# Designing a minibinder for a mycobacterial cellulose-binding domain

The target is a cellulose-binding domain-containing protein from the Mycobacterium ulcerans group, and the sequence used may represent just one domain of it. The binding site is a surface of beta strands and adjoining loops, with a mix of aromatic and polar side chains.

Target sequence: MLNGESCTSAPDLAPASAPPPPSADDAAATLAVISQWNTGFVANYEIANTGSTALDGWKLEFDLPADESVTRAWSSKLSKTGTHYVLTPESYNTTIAPGSSGTVGFQAAQTSTYSAPANCQLNGKTCGDGPAPTASVRH

Starting binder, 69 residues in three helices: LLEEIYEKMKDSFKQMIEALKEMEKQGNKNAEKFRRMMYKLFYQEAKKNGLSDKEAKELLKKFEKEFAQ

Predicted structure:
């Protein structure tokens, strides 16, 4: 347990050819809560390709607190492990062109007060905290 | 290949219909905004998959007829 700051669970280096991780400036995902009520909410993520090449394949991950759960998703295939959720492309939106975006979303149930999704990752990188100029000198 | 694109998309957008129905059942004031967003997304995805404006509108009408009554 060296640092615990990285959230990639992948092996150290893939022995076979693995797709390269996206760069810091090639994609971002932004949450928009469309509507919220006492027992649930609907939200979208906009996945923007800010890079100069096509984004071929994306994986969007986030956690919900235990009193919230995704009940359906659109524009994506949904899988769940405990409180961790993964959205992957449908057959028609696997590729996002440079400068373009795709919208995916979900409906969630909640049994208490709304709490936003946490620990968002897009292709293994934190969502929405994109390439701020100071990010590269963080430490 | 209108029908092929429609078949790829309809199951996903049917999920948005189900969310919309739940919002409407609860009297949610944002249901109409969500409906318009769904139609816009449907149109946009059809165009991204190579359909013309005319073809995308045609497919949206087909989707509305089948699922929005």
């Amino acid at each position: 347990m060296l640092n615990g700051e990285s959230c990639t669970s992948a092996p150290d280096l893939a022995p076979a050819s693995a797709p390269p991780p996206p760069s810091a400036d090639d994609a971002a995902a932004t949450l928009a809560v469309i509507s919220q009520w006492n027992t649930g909410f609907v939200a979208n993520y906009e996945i923007a390709n800010t890079g100069s090449t096509a984004l071929d394949g994306w994986k969007l991950e986030f956690d919900l607190p235990a009193d919230e759960s995704v009940t359906r998703a659109w524009s994506s295939k949904l899988s769940k492990t405990g409180t961790h959720y993964v959205l992957t492309p449908e057959s028609y939106n696997t590729t996002i062109a440079p400068g373009s975006s795709g919208t995916v979303g979900f409906q969630a149930a909640q049994t208490s007060t709304y709490s936003a999704p946490a620990n968002c990752q897009l292709n293994g990188k934190t969502c929405g905290d994109g390439p701020a100029p100071t990010a590269s000198v963080r430490h | 290949l209108l029908e092929e694109i429609y078949e790829k998309m309809k199951d996903s957008f049917k999920q948005m219909i189900e969310a919309l129905k739940e919002m409407e059942k609860q009297g949610n004031k944002n249901a109409e905004k969500f409906r318009r967003m769904m139609y816009k997304l449907f149109y946009q995805e059809a165009k991204k998959n190579g359909l013309s404006d005319k073809e995308a509108k045609e497919l949206l009408k087909k989707f509305e007829k089948e699922f929005a009554q």

Every structure and outcome here is computed, and none has been measured. Each candidate is made from the best design so far, the incumbent, and compared with it. Replacements are always in the binder, and those made together share one outcome.

## Q15->N/N28->A/K29->P

This candidate is superior by the score and becomes the incumbent. On helix 1, N15 trades packing against target A73 and W74 for a hydrogen bond to the A73 backbone. In the following loop, A28 gives up a hydrogen bond to target S35, but the backbone of P29 makes one. Both new loop residues rest against target W37, plausibly giving its ring a nonpolar cover.

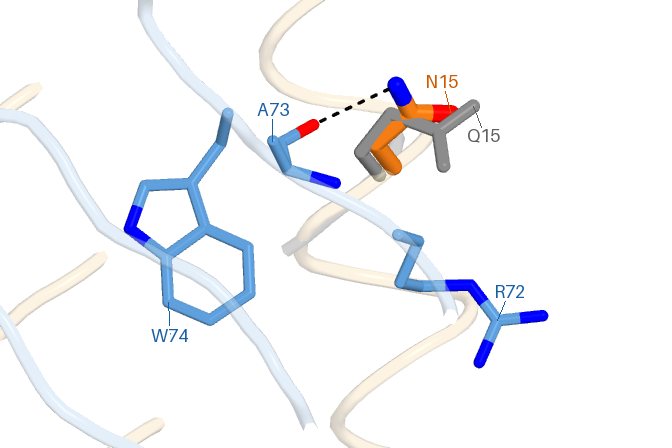
Q15->N beside target R72, A73 and W74, with the old side chain gray, the new one orange and target residues blue. Dashes in these pictures mark polar contacts in a single prediction; the text follows the consensus of the predictions, so the two can differ.

## F13->Q/F34->P

Predicted affinity is much lower. Q13 only grazes target Y92, where phenylalanine packed. On helix 2, P34 lies against target I34 and S35 and misses the V42 and W74 that F34 reached. Losing aromatic bulk is a likely cost, and proline may also distort the helix.

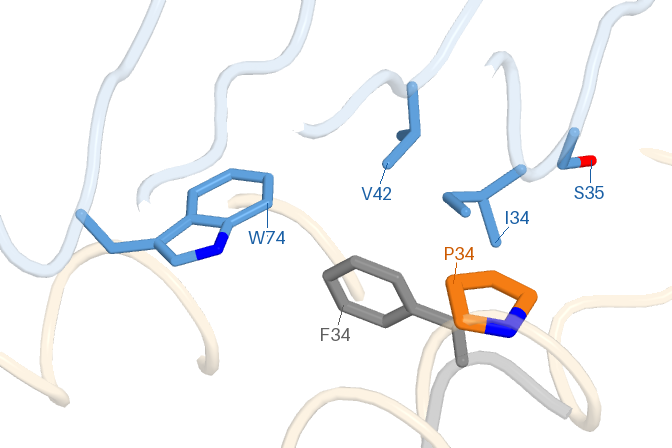
F34->P with target I34, S35, V42 and W74.

## N15->Q/E22->D

The calculation favors this pair, and both replacements are carried forward. Restored Q15 packs on target A73 in place of the backbone hydrogen bond. D22, also on helix 1, keeps its predecessor's packing on target Q107 and adds a hydrogen bond to it, plus a salt bridge to target R72. The shorter acid seems better placed to meet these partners.

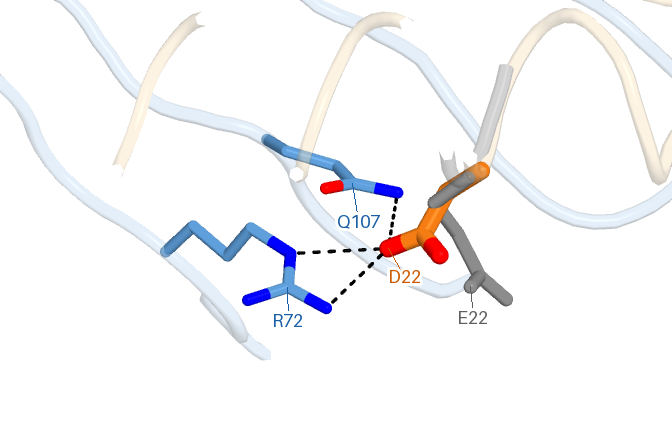
E22->D with target R72 and Q107.

## Q15->E/A28->S

The candidate is inferior by the score. E15 exchanges packing on target A73 for a salt bridge to R72, while S28 stays against target W37 and hydrogen bonds to S35. These polar gains may not repay the cost of shedding water, especially as binder D22 already pairs with that arginine.

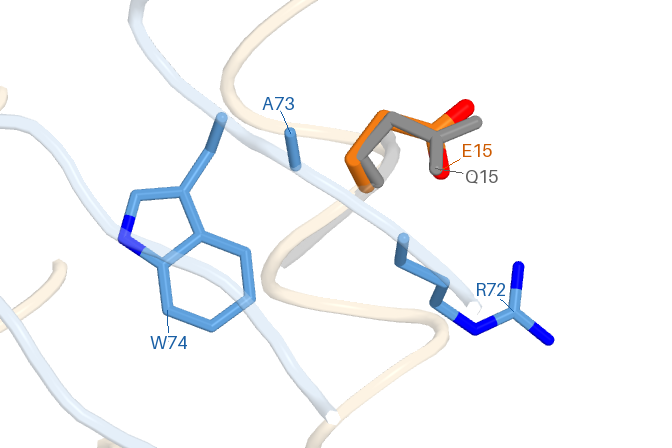
Q15->E with target R72, A73 and W74.

## Q44->R/E64->A

These replacements are predicted to be helpful and join the incumbent. On helix 2, Q44 had no stable contact, and R44 merely brushes target S101 and T103. Position 64, on helix 3, makes no lasting contact in either form. The contacts do not explain the gain, though a more positive binder might suit this acidic target.

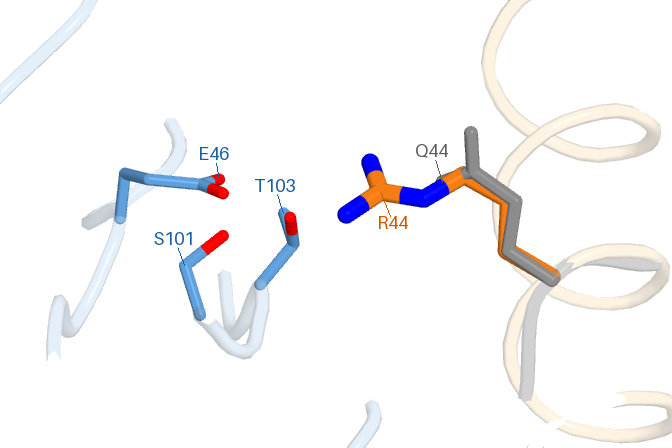
Q44->R with target E46, S101 and T103.

## Q26->F/M37->V

The calculation disfavors this combination. At the end of helix 1, F26 still packs on target W37 but cannot make glutamine's hydrogen bonds to W37 and T39. On helix 2, methionine lay against target I34 and N44, whereas the shorter V37 hardly reaches N44. Either loss could matter.

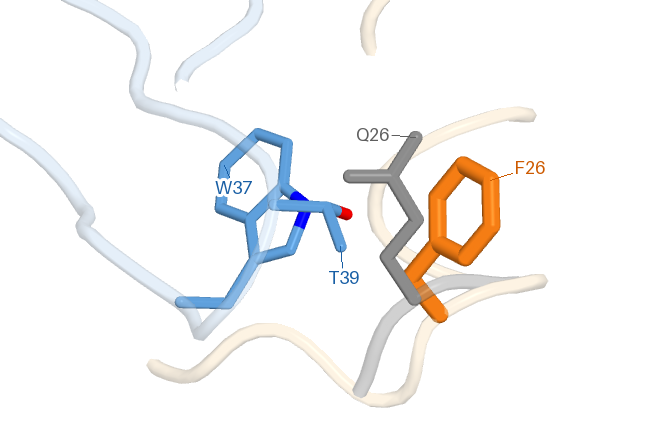
Q26->F with target W37 and T39, the old binder overlaid on the new pose.

## P29->S/L41->Y

This pair is predicted to be very harmful. S29 keeps the backbone hydrogen bond to target S35 but leaves W37, to which binder Q26 also loses its hydrogen bond. Y41 on helix 2 packs on target T103 as leucine did. Its larger ring may shift the binder, since K8 and Q15 lose their contacts with target Y92 and A73, respectively.

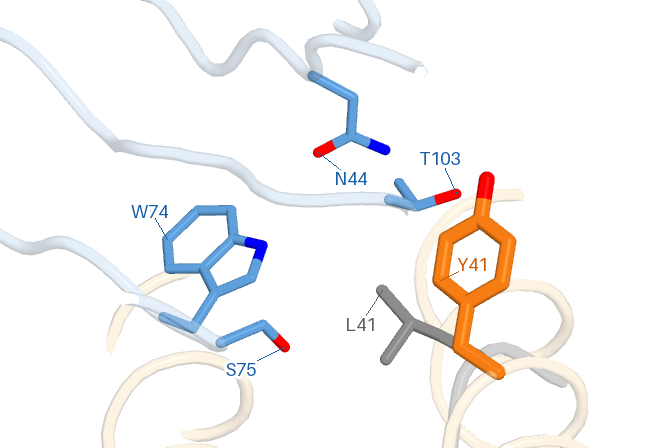
L41->Y with target N44, W74, S75 and T103.

## M16->S/A19->F/E45->L

By the score, this candidate is far inferior. On helix 1, S16 loses methionine's packing on target W74, and bulky F19 also leaves W74, lying against V42 and Q107. L45 on helix 2 retains contact with target Y92. Uncovering W74 probably contributes, and binder S12 also loses its hydrogen bond to the target S75 backbone.

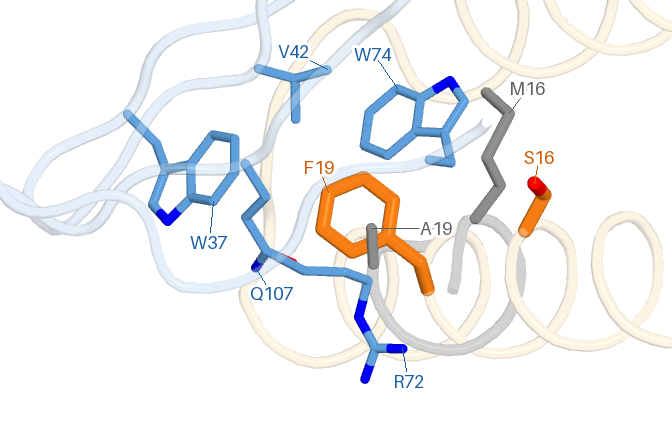
A19->F and M16->S with target W37, V42, R72, W74 and Q107.

## M9->F/K14->R/A28->S

Predicted affinity is lower. On helix 1, F9 packs on target Y92 as methionine did, and position 14 remains without a stable contact. S28 again hydrogen bonds to target S35, while neighboring P29 comes off W37. Serine at 28 has also accompanied an earlier decline, hinting that alanine suits this loop better.

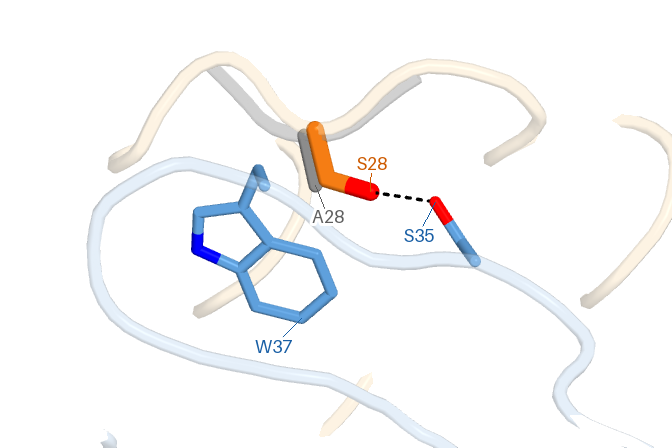
A28->S with target S35 and W37.

## Q15->W/E45->F

The calculation strongly disfavors these aromatics. W15 rests on target R72 instead of A73, and F45 makes only glancing contact with target Y92, where glutamate packed. Binder K8 and M9 also leave Y92, and S12 loses its bond to the target S75 backbone. The large rings appear to unseat this end of the interface.

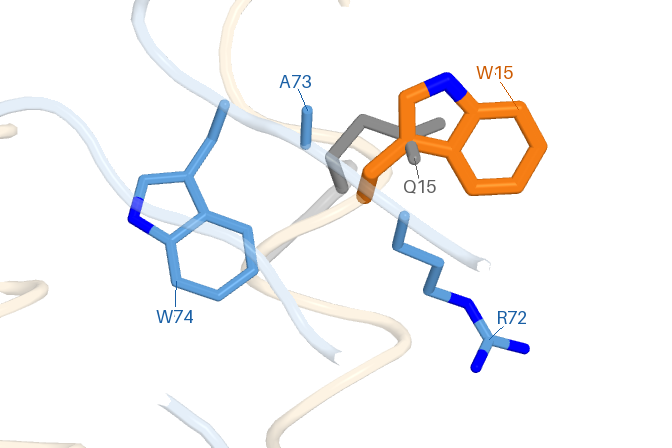
Q15->W with target R72, A73 and W74.

## Q15->E/A28->N

Here predicted affinity is far lower. E15 packs on target A73 as glutamine did, this time without a salt bridge. N28 recovers its original hydrogen bond to target S35 but leaves W37, and binder P29 and Q26 lose their bonds to target S35 and T39, respectively. The asparagine may disturb how the whole loop sits.

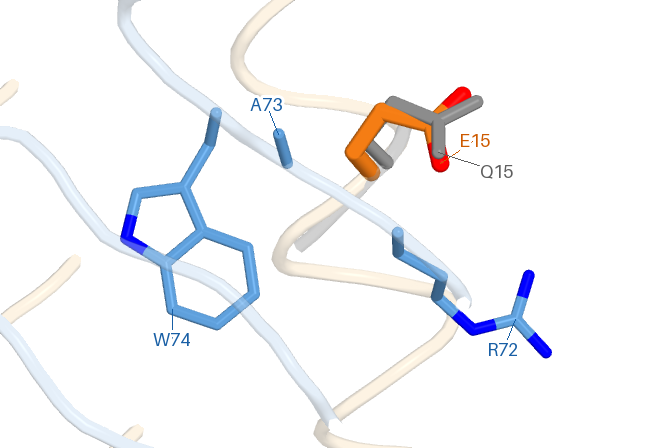
Q15->E with target R72, A73 and W74.

## Q15->L/M16->I

The pair is inferior by the score. L15 shifts from target A73 to R72, and I16 keeps the contact with target W74. Leucine offers no polar group to the nearby arginine, and beta-branched isoleucine may fit the ring less well than flexible methionine, but their effects cannot be separated.

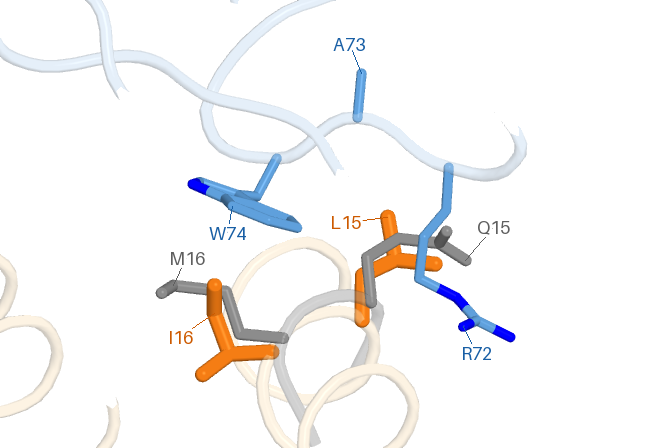
Q15->L and M16->I with target R72, A73 and W74.

## E18->R/L41->V/E45->L

This combination is predicted to be harmful. R18 on helix 1 still packs on target R72, but brings a positive charge close to another, which probably costs something. V41 and L45 preserve contact with target T103 and Y92, respectively. Elsewhere, binder K8 leaves target Y92 and Q15 leaves A73.

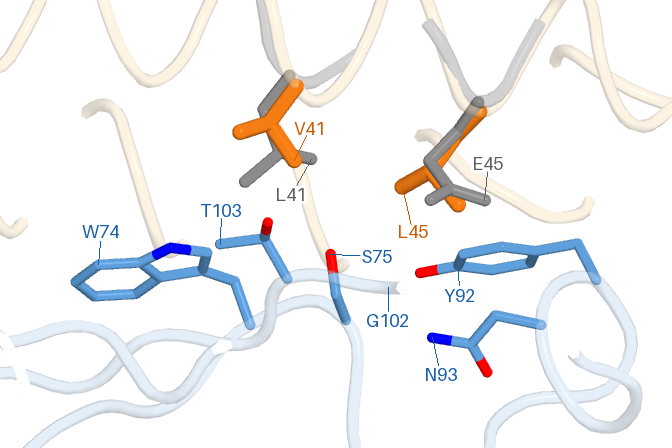
E45->L and L41->V with target W74, S75, Y92, N93, G102 and T103.

## K8->I/P29->I

These isoleucines are disfavored by the calculation. I8 on helix 1 packs on target Y92 as lysine did. I29 retains the backbone bond to target S35 but not the packing on W37, and binder Q26 loses its hydrogen bonds to target W37 and T39. Proline's rigidity may help hold this region in place.

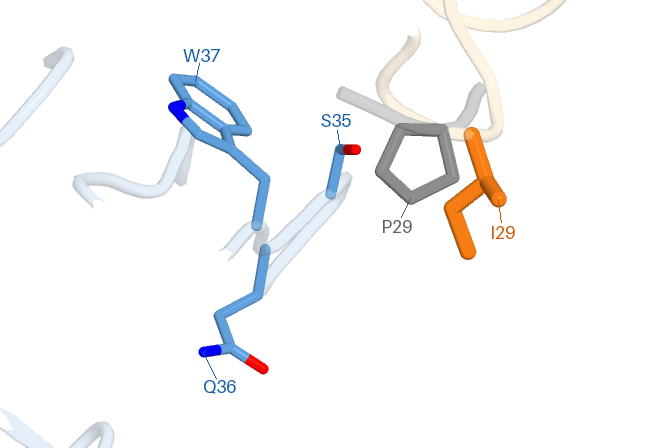
P29->I with target S35, Q36 and W37.

## M23->R/N49->K

Predicted affinity drops sharply. R23 on helix 1 hydrogen bonds to target S35 and still touches W37, but abandons V42, putting a charge where methionine covered nonpolar surface. On helix 2, K49 loses asparagine's hydrogen bond to the target Y92 backbone. Binder A19 also comes off target W74, so the disruption seems widespread.

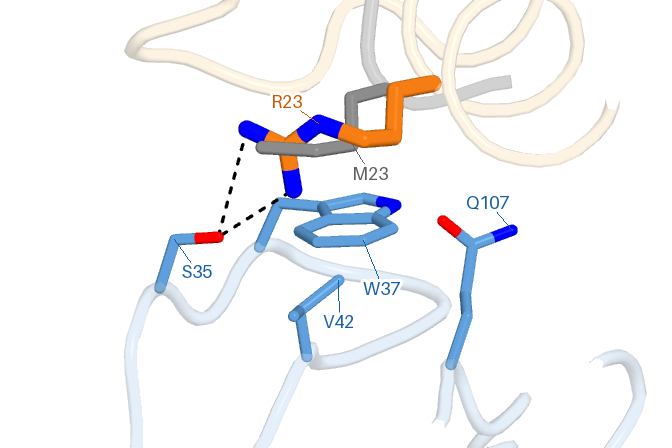
M23->R with target S35, W37, V42 and Q107.

## E18->S/P29->Q

The pair is predicted to be harmless, ranking about level with the incumbent, which stays. S18 still touches target R72. Q29 keeps the backbone bond to target S35 but leaves W37, and binder Q26 loses its bonds to target W37 and T39. New packing by binder Q15 on target W74 and N30 on I34 may compensate. Neither E18 nor P29 appears indispensable.

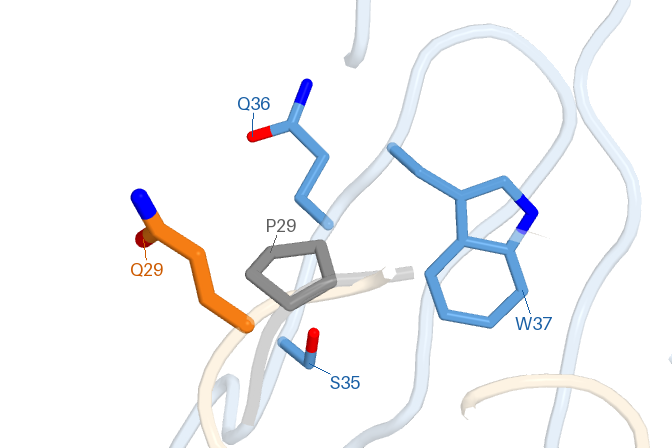
P29->Q with target S35, Q36 and W37.

## E18->W/A28->K

The score rates this candidate inferior. W18 packs on target R72 as glutamate did. K28 stays against target W37 and adds a hydrogen bond to the Q36 backbone, but binder Q26 loses its bonds to target W37 and T39, and P29 its bond to S35. The long lysine may displace the loop.

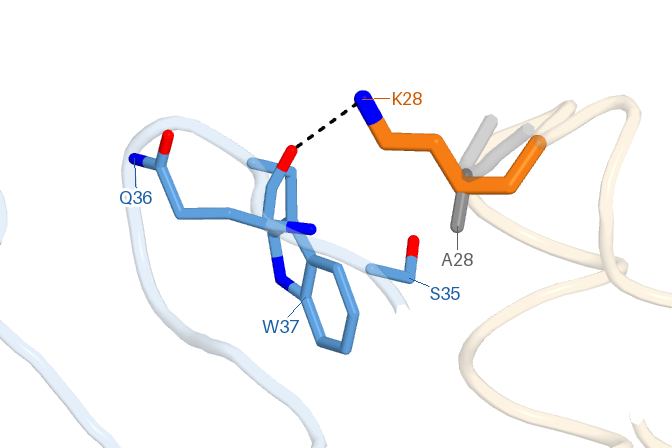
A28->K with target S35, Q36 and W37, the old binder overlaid on the new pose.

## Q15->R/A19->V/M23->K

The calculation heavily disfavors this set. R15 gains hydrogen bonds to the backbone of target A73 and S76 and a salt bridge to E90, and V19 adds packing on target R72. However, K23 trades packing on target W37 and V42 for a hydrogen bond to S35, and binder D22 loses target Q107. As with R23, a charge at this nonpolar position is a likely liability.

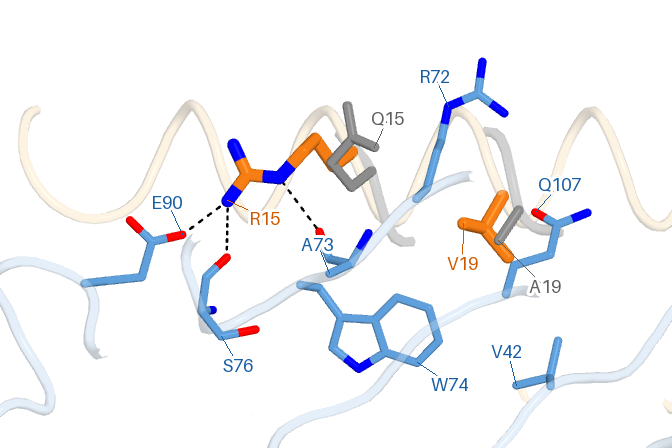
A19->V and Q15->R with target V42, R72, A73, W74, S76, E90 and Q107.

## The resulting design

The best design carries E22->D/N28->A/K29->P/Q44->R/E64->A, with position 15 back at glutamine. It is far superior to the start by the score, and its interface is predicted with confidence.

Final binder sequence: LLEEIYEKMKDSFKQMIEALKDMEKQGAPNAEKFRRMMYKLFYREAKKNGLSDKEAKELLKKFAKEFAQ

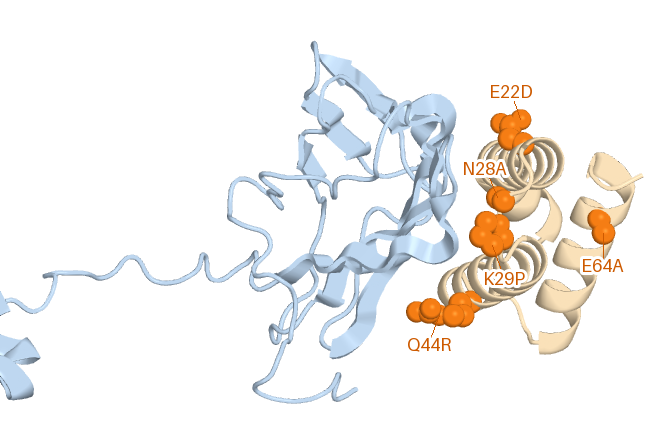
The final complex, with the target pale blue, the binder pale orange and side chains that differ from the start as orange spheres.

## What the target wants from a binder

The predictions favor nonpolar cover for the target's exposed aromatics, though no replacement was tested alone. Target W74 and V42 are covered between them by binder M16, a small A19, M23 and aromatic F34. Target W37 takes M23, Q26 and a compact loop with alanine at 28 and proline at 29, although glutamine at 29 is tolerated alongside S18. Target Y92 is met by binder K8, M9 and E45, while M37 and L41 supply medium-sized hydrophobic side chains for target I34 and T103.

Around this core, the calculation favors well-placed polar groups: a short acid at 22 for target R72 and Q107, a neutral amide at 15 beside target A73, and S12, K48 and N49 bonding to the target backbone.

The disfavored candidates suggest avoiding positive charge at 23 or 18, proline at 34, large rings at 15, 19, 41 or 45, and polar side chains at 28. An added hydrogen bond or salt bridge often fails to raise predicted affinity, particularly when existing packing is lost with it.